# Redesigning a nanobody against a DUF448 protein

The target is a DUF448 domain-containing protein from a Bacillota bacterium.

Target sequence: MVKVKKIPMRQCIACRNQKPKRELVRIVRNNQGQLLFDQKGKLPGRGAYLCVSADCLRKAVKENLFARHLDIKPDAALLAQLENLIGDNPD

Starting nanobody, numbered sequentially along the chain: QVQLQESGGGLVQAGGSLRLSCAASGRGSSRYDMGWFRQAPGKEREFVAAIYFIGHTTNYADSVKGRFTISRDNAKNTVYLQMNSLKPEDTAVYYCAAARVAYDEDDYDYWGQGTQVTVSS

Predicted starting complex, target first:
């Protein structure tokens, strides 16, 4: 009998809901003091998770949650990547 | 939600080339990470290649590096797998798969029906 693999769960920093990791983006602070989208989930460093959701991104920016959790603000390039990934209107 | 349809499979001689296509449809599908997997008879399905929405970065299984190329046409919402220098061990059903965010090969939630690739010696 093939065992079903456990789905890792993480908490979104904005809505605080627990969700499967694959429904969240991981943002990590690297050792050069930059916030990066961690595409593969394997970059070293402290990370924070956010829903792939316009509401959660808006809240994280408005309430400065990236800086609160990771000690630095996201730059414009990272924010543009996240907005592009989420999209304002689903296709 | 996301629907995937593969095409381009067939019979090819060893050393030959083949290009697979995966047309995606459904709400938000153009923003998904996309991958190709394959399954030979009697074997477990294995990862072949992925292309990620952010950055257009790619990842390949070691067994296909240098021979296969994954690419994406955003205007057509279609992912391609160019397969060169084909070997008999590449014979398998090839599946297109999609994930909202693919951290792991187990994160793909949407799958096509598969297309058969047969490489004769």
């Amino acid at each position: 009998m093939v065992k079903v693999k456990k789905i890792p769960m993480r908490q979104c920093i904005a809505c605080r809901n627990q969700k499967p990791k694959r429904e969240l983006v991981r943002i990590v602070r690297n050792n050069q003091g930059q916030l990066l989208f961690d595409q593969k989930g394997k970059l070293p460093g402290r990370g924070a998770y956010l829903c792939v959701s316009a509401d959660c991104l808006r809240k994280a920016v408005k309430e400065n949650l990236f800086a609160r959790h990771l000690d630095i603000k996201p730059d414009a390039a990272l924010l543009a990547q996240l907005e592009n990934l989420i999209g304002d209107n689903p296709d | 939600q996301v629907q995937l349809q593969e095409s381009g499979g067939g019979l090819v001689q060893a050393g030959g080339s083949l290009r697979l296509s995966c047309a995606a449809s459904g709400r938000g599908s153009s923003r998904y990470d996309m991958g190709w997997f394959r399954q030979a008879p009697g074997k477990e399905r294995e990862f072949v290649a992925a292309i990620y929405f952010i950055g257009h970065t790619t990842n390949y299984a070691d067994s296909v590096k240098g021979r296969f190329t994954i690419s994406r046409d955003n205007a057509k919402n279609t992912v391609y797998l160019q397969m060169n220098s084909l070997k008999p061990e590449d014979t398998a059903v090839y599946y297109c798969a999609a994930a909202r965010v693919a951290y792991d090969e187990d994160d793909y939630d949407y799958w096509g029906q598969g297309t058969q690739v047969t490489v004769s010696s």

Every structure and binding outcome described here is computed, not measured.

1. Would the binder be predicted to bind better or worse after S29A/Y52H/D106G/Y108F? In the starting design, our baseline, S29 grazes target D91, Y52 lies against target Q39 and K40, D106 hydrogen-bonds through its backbone to target R22, and Y108 has no steady contact. Worse, apparently. No reliable pose emerges, and the baseline stays. Histidine may cover Q39 and K40 less well than tyrosine, but any of the replacements could be responsible.

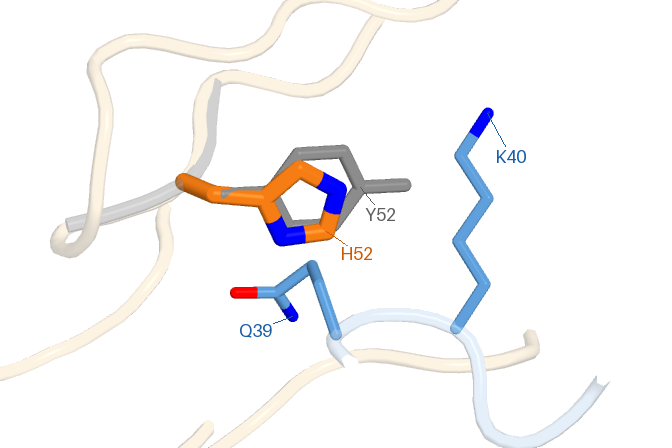
Y52H overlaid on the baseline pose near target Q39 and K40, with the old side chain gray, the new one orange and target residues blue. In every panel, a dashed line is a polar contact in that particular model; the text goes by what most predictions agree on, which may be fewer bonds.

2. What happens to predicted binding if we go with I54V/T57S? In CDR2, I54 rests against target F37, Q81 and L85, while T57 has no lasting partner. Nothing really; it's roughly unchanged. V54 keeps those neighbors and adds a backbone hydrogen bond to target Q39, which S57 also bonds to. Valine seems large enough for this mostly hydrophobic patch, but the new bonds bring no clear gain, so the baseline stands.

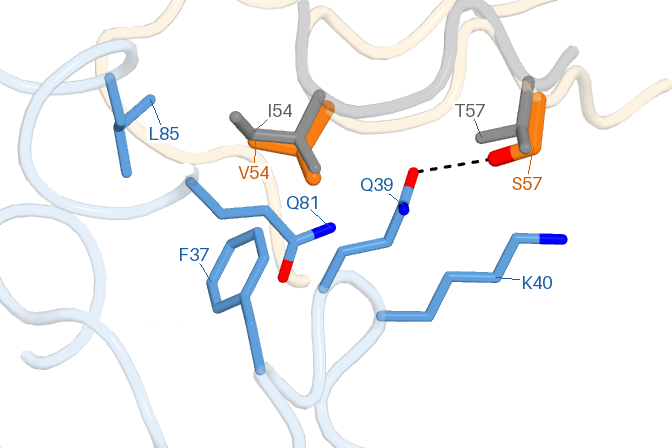
I54V/T57S with target F37, Q39, K40, Q81 and L85.

3. Does G26Y/R27Y weaken the predicted interaction between binder and target? In CDR1, G26 brushes the target's last residue, D91, and R27 leans on it. Yes, it weakens the interaction. The variant has no dependable placement and is dropped. Two bulky rings may suit this acidic tail less well than a flexible glycine and a positive arginine.

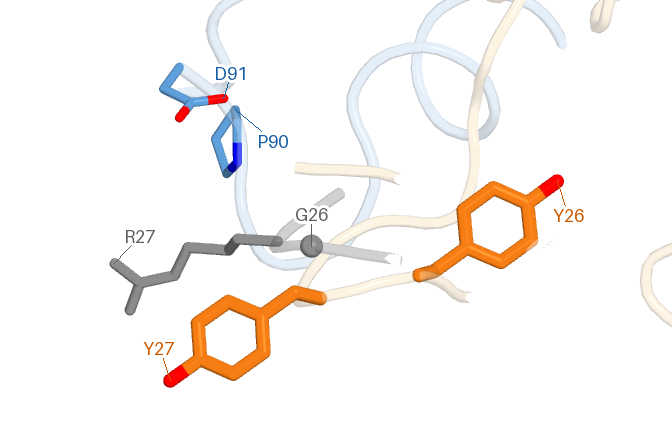
G26Y/R27Y beside target P90 and D91.

4. Should we expect better or worse binding after G28N/Y103F? G28 lightly touches target P90 and D91. Y103, in CDR3, nestles among target K21, R22, R26, Q39, K40 and G41 and hydrogen-bonds to the backbone of L24 and R26. Worse, with no convincing pose, so the baseline holds. Phenylalanine keeps the ring but lacks the hydroxyl that can bond to the target's backbone. That is a plausible cause, although G28N may contribute.

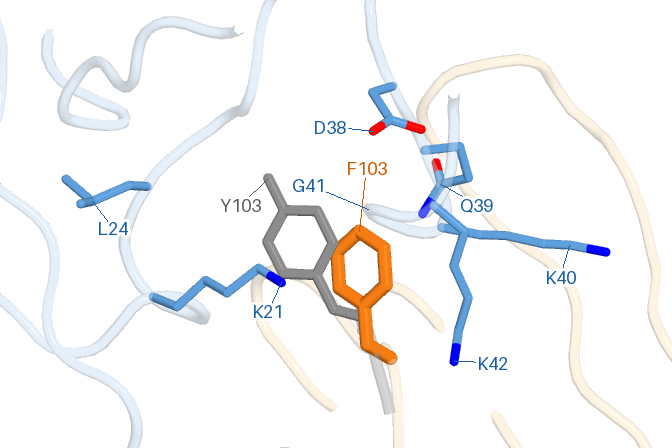
Y103F overlaid on the baseline pose among target K21, L24 and D38 through K42.

5. How does modelled binding respond to S29E/Y103F? S29 sits at the edge of target D91, and Y103 bonds to the target backbone at L24 and R26. Binding gets weaker. The pose is uncertain, and neither replacement is kept. A second setback with Y103F strengthens the case for the hydroxyl, though E29 could also be repelled by the target's acidic tail.

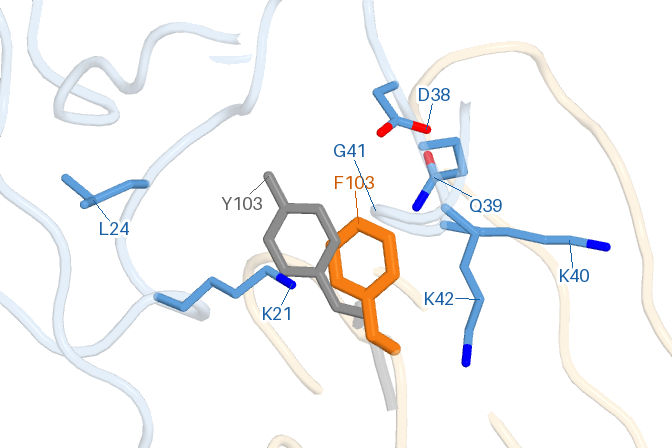
Y103F overlaid on the baseline pose, with target K21, L24 and D38 through K42.

6. Is Y52D/F53H expected to weaken the interaction? Y52 covers target Q39 and K40, and F53 lies against target N84 and L85. Yes. No trustworthy complex is predicted, and the baseline remains. Aspartate might seem a natural partner for K40, but it gives up the ring's broad surface, while histidine puts a more polar group beside L85. Either could hurt.

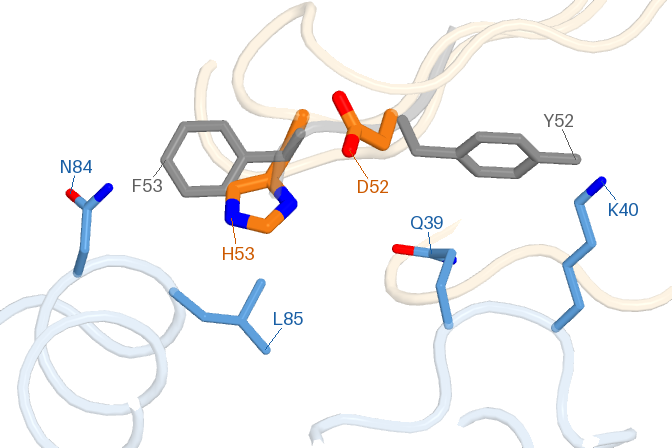
Y52D/F53H overlaid on the baseline pose near target Q39, K40, N84 and L85.

7. Would predicted binding be better or worse after G28L/D106G? G28 only skims target P90 and D91, and D106 uses its backbone to bond to target R22. Worse, apparently. The binder finds no clear position, so the pair is discarded. Glycine could still make that backbone bond, but it may loosen CDR3 and it removes a negative charge near a basic surface. Leucine is also an unlikely partner for the target's polar tail.

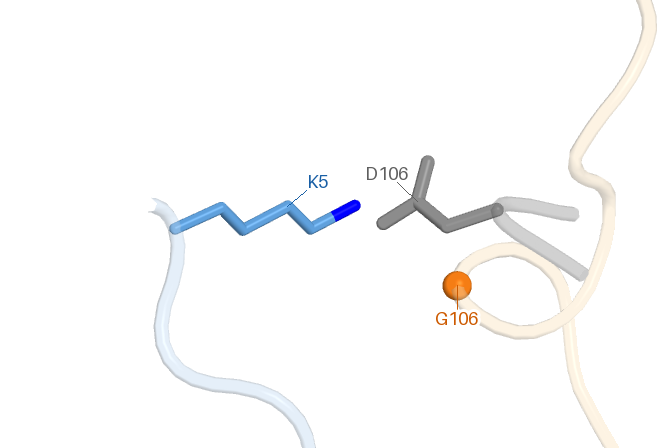
D106G with target K5.

8. What happens to computed binding with Y52G/V101T? Y52 contacts target Q39 and K40, while V101 makes glancing contact with target R22, L24, V25 and V52. It gets weaker. The pose is unresolved, and the baseline is unchanged. Deleting the ring at binder position 52 is the more drastic change and a likely culprit, though threonine also brings a hydroxyl near hydrophobic target residues.

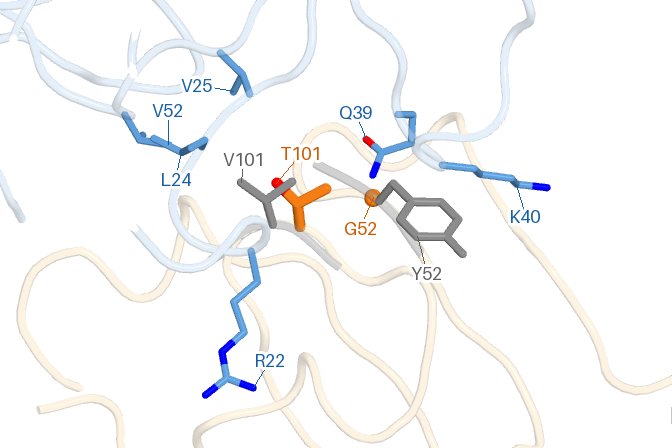
Y52G/V101T overlaid on the baseline pose with target R22, L24, V25, Q39, K40 and V52.

9. Does R27P/R100K weaken the modelled interaction? R27 touches target D91, while R100 lies along target V52 and hydrogen-bonds to the backbone of L85. Yes, it does. With no credible pose, the variant is set aside. Lysine preserves the charge but not arginine's reach or bonding geometry, and proline may distort CDR1. The trial cannot separate these effects.

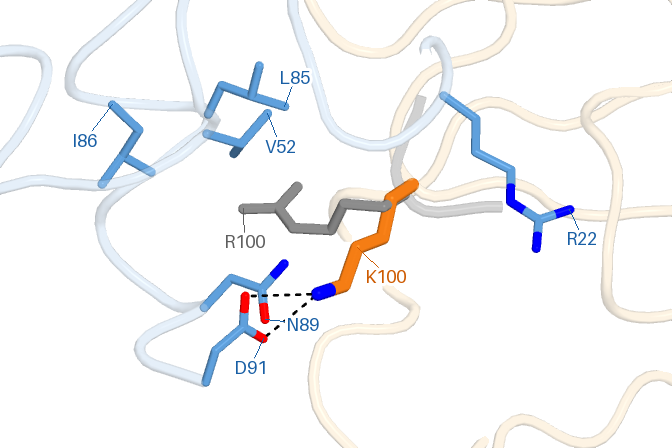
R100K with target R22, V52, L85, I86, N89 and D91.

10. Is the binder expected to do better or worse with R27Q/G28H/R31G/Y103P? R27 and G28 sit by the target's tail, R31 bonds to the backbone of target N84 and touches G87, and Y103 bonds to the backbone of target L24 and R26. Worse. No pose can be trusted, and we keep the baseline. Stripping hydrogen-bonding side chains from both CDR1 and CDR3 probably removes too much of the interface.

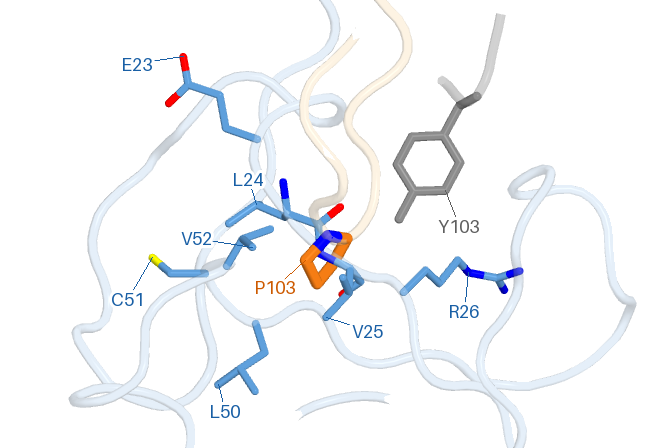
Y103P overlaid on the baseline pose near target E23 through R26 and L50 through V52.

11. What happens to predicted binding if we go with Y52W/I54V/H56G/T57S? Y52 meets target Q39 and K40, I54 meets target F37, Q81 and L85, and neither H56 nor T57 holds a steady contact. It improves greatly, and this becomes the baseline. W52 and V54 keep their predecessors' neighbors, V54 adds a backbone bond to target Q39, S57 grazes Q39 and K40, and G56 stays clear of the target. Since I54V/T57S alone changed little, the gain probably involves Y52W, H56G or the combination. Glycine might ease the CDR2 turn, but the contacts don't settle it.

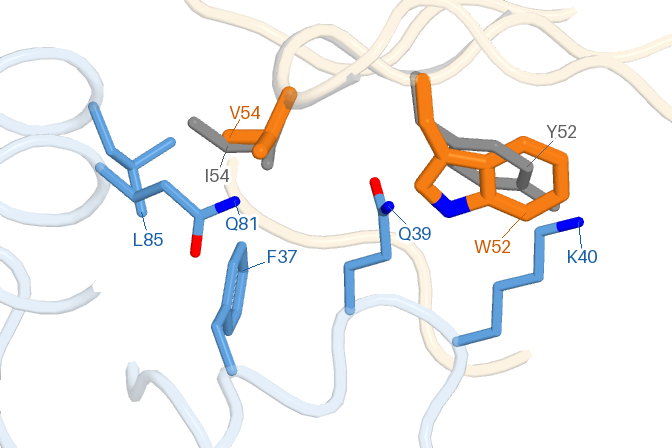
Y52W/I54V with target F37, Q39, K40, Q81 and L85.

12. Does G28R/F53V weaken the predicted interaction? In this baseline, G28 has no stable contact, and F53 rests on target N84 and L85. No, the interaction tightens, and both replacements carry forward. R28 hydrogen-bonds to the backbone of target G87, D88 and N89, lies against D88 and D91, and bonds to D91 through its own backbone. V53 retains only L85. Binder R31 gains bonds to the backbone of target G87 and N89, and V54 now lies against target Q39 as Y103 leaves it. A long, positive hydrogen-bond donor suits this acidic tail, making R28 the likelier source of the gain, though V53 may help.

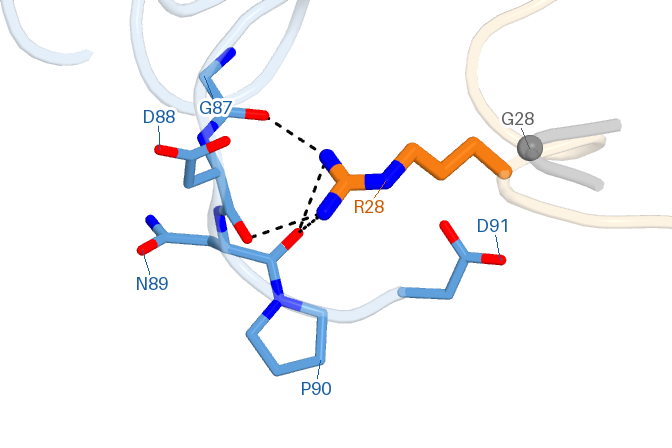
G28R beside target G87, D88, N89, P90 and D91.

13. Would modelled binding be better or worse after R27E/R28H/W52D/V101Y? R27 brushes target D91, R28 bonds along the tail, W52 covers target Q39 and K40, and V101 touches target R22. Far worse. There is no reliable pose, and the baseline stays. Likely causes include shortening R28, placing glutamate near the acidic tail and losing the ring at position 52. Y101 may also crowd the interface.

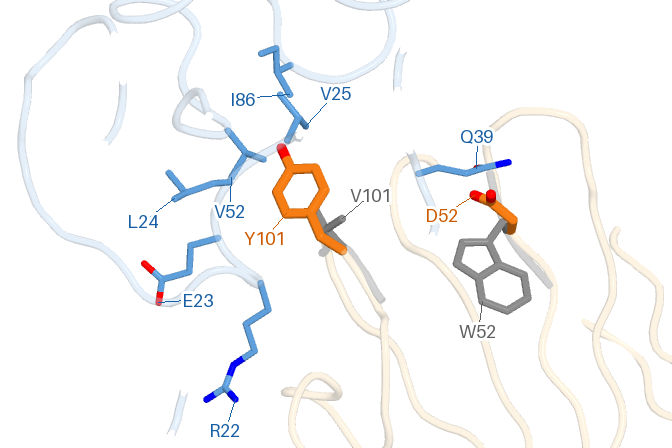
W52D/V101Y overlaid on the baseline pose with target R22 through V25, Q39, V52 and I86.

14. What do the predictions make of V101I/D106E/D107K/D109E? V101 touches target R22, D107 and D109 form salt bridges with it, and D106 now forms one with target K5. Binding gets much weaker. The placement is uncertain, and all four are dropped. D107K is the obvious suspect because it points a positive charge toward R22, although the longer replacements at the other positions could also fit poorly.

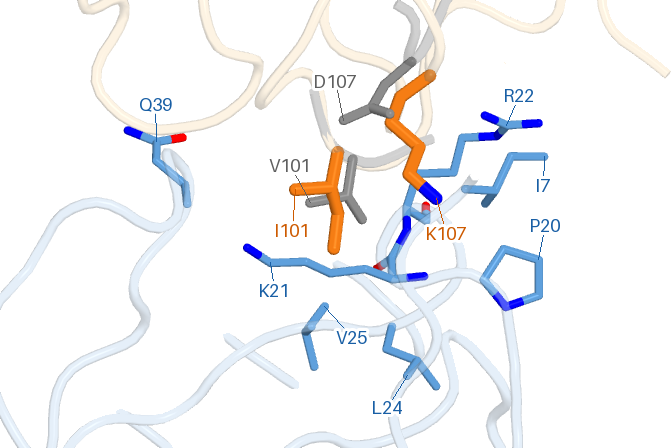
V101I/D107K overlaid on the baseline pose near target I7, P20, K21, R22, L24, V25 and Q39.

15. Does R28S/D109Q weaken the computed interaction? R28 holds the target's tail from G87 to D91, and D109 makes a salt bridge with target R22. Yes, severely, so the baseline stands. S28 loses steady contact, and Q109 still touches R22 but without the salt bridge. Binder R31 also loses its contact with target L85 and its bonds to G87 and N89. This suggests that R28 helps hold the tail where R31 can reach it, though the lost charge at 109 may share the blame.

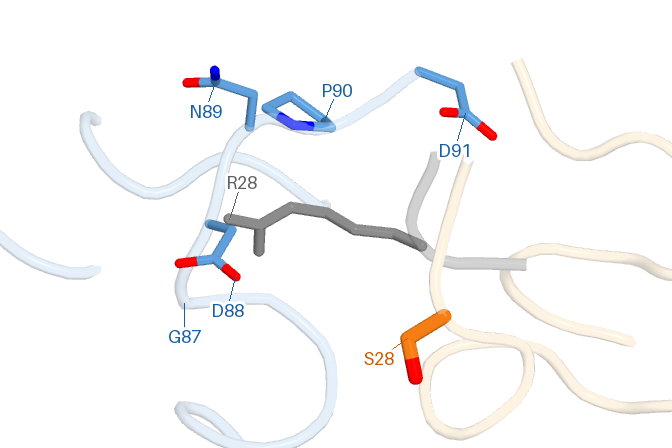
R28S beside target G87, D88, N89, P90 and D91.

16. Would the binder be predicted to bind better or worse after D33N/W52Y? D33 has no persistent contact, and W52 lies against target Q39 and K40. Better, giving a new baseline. Y52 keeps both neighbors, and N33 just reaches target Q39. Binder S57 shifts its hydrogen bond from target K40 to Q39, N59 picks up K40, and Y103 regains Q39 while no longer resting against R26. The smaller ring or the neutral residue at 33 may let this target loop settle more snugly. Tryptophan, at least, appears dispensable.

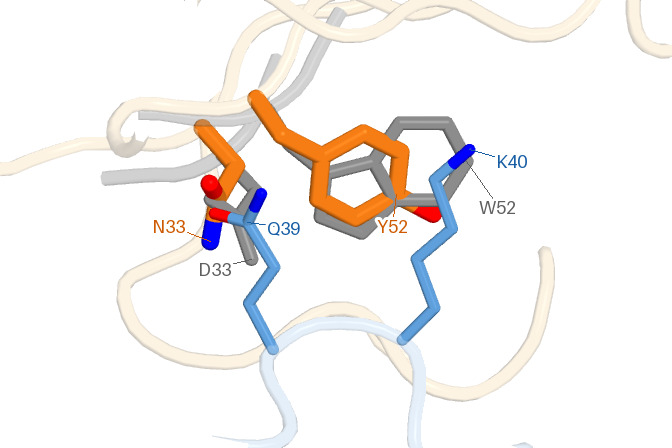
D33N/W52Y with target Q39 and K40.

17. What happens to expected binding with R31K/N59S? R31 bonds to the backbone of target N84, L85 and G87 and lies against L85, while N59 bonds to target K40. Binding gets weaker, and the baseline is kept. K31 bonds only to N84, and S59 scarcely reaches K40. Binder V54 stops resting against target Q39, and a new salt bridge from binder D104 to target K5 does not make up the difference. Lysine probably cannot span the backbone as arginine's forked tip does, and serine may be too short.

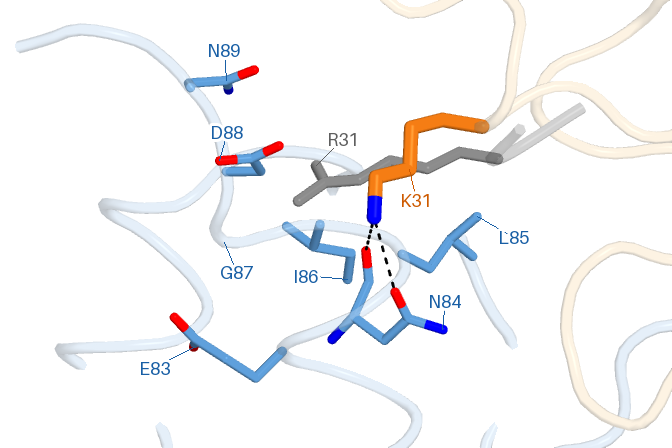
R31K beside target E83 through N89.

The best design overall comes from trial 16. It carries G28R/D33N/F53V/I54V/H56G/T57S, has Y52 restored, and is predicted to bind far better than the start, with a confidently modelled interface.

Final sequence: QVQLQESGGGLVQAGGSLRLSCAASGRRSSRYNMGWFRQAPGKEREFVAAIYVVGGSTNYADSVKGRFTISRDNAKNTVYLQMNSLKPEDTAVYYCAAARVAYDEDDYDYWGQGTQVTVSS

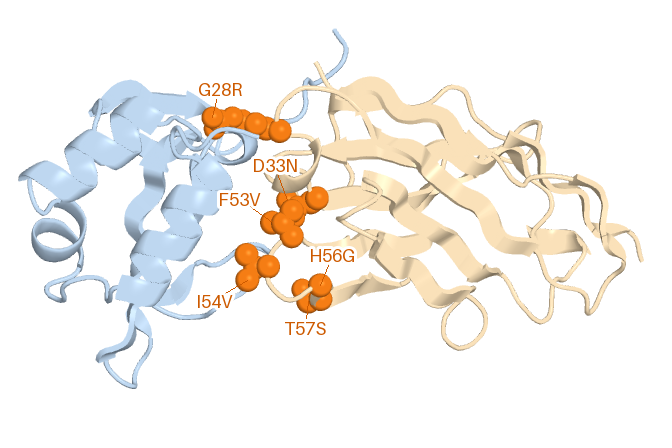
The final complex, with the target pale blue, the binder pale orange and side chains that differ from the start as orange spheres.

So what does this target want? Every trial combined replacements, so the preferences at single positions are inferences. In CDR1, the predictions favor arginines at 28 and 31, bonding to the target's backbone from N84 into its acidic tail. In CDR2, they favor tyrosine or tryptophan at 52 against target Q39 and K40, and valines at 53 and 54 near target L85 and F37. The best design also has N33, G56, and the polar S57 and N59, which bond to target Q39 and K40. In CDR3, they favor keeping R100 and Y103 for their bonds to the target's backbone, V101 beside target R22, and aspartates at 106, 107 and 109 on the side facing target K5 and R22.

The changes to avoid, going by the predictions, are shortening the arginines at 28, 31 and 100, even to lysine, putting small or polar residues at 52, and removing the Y103 hydroxyl. Negative charge near the target's tail and positive charge facing its R22 look unfavorable too.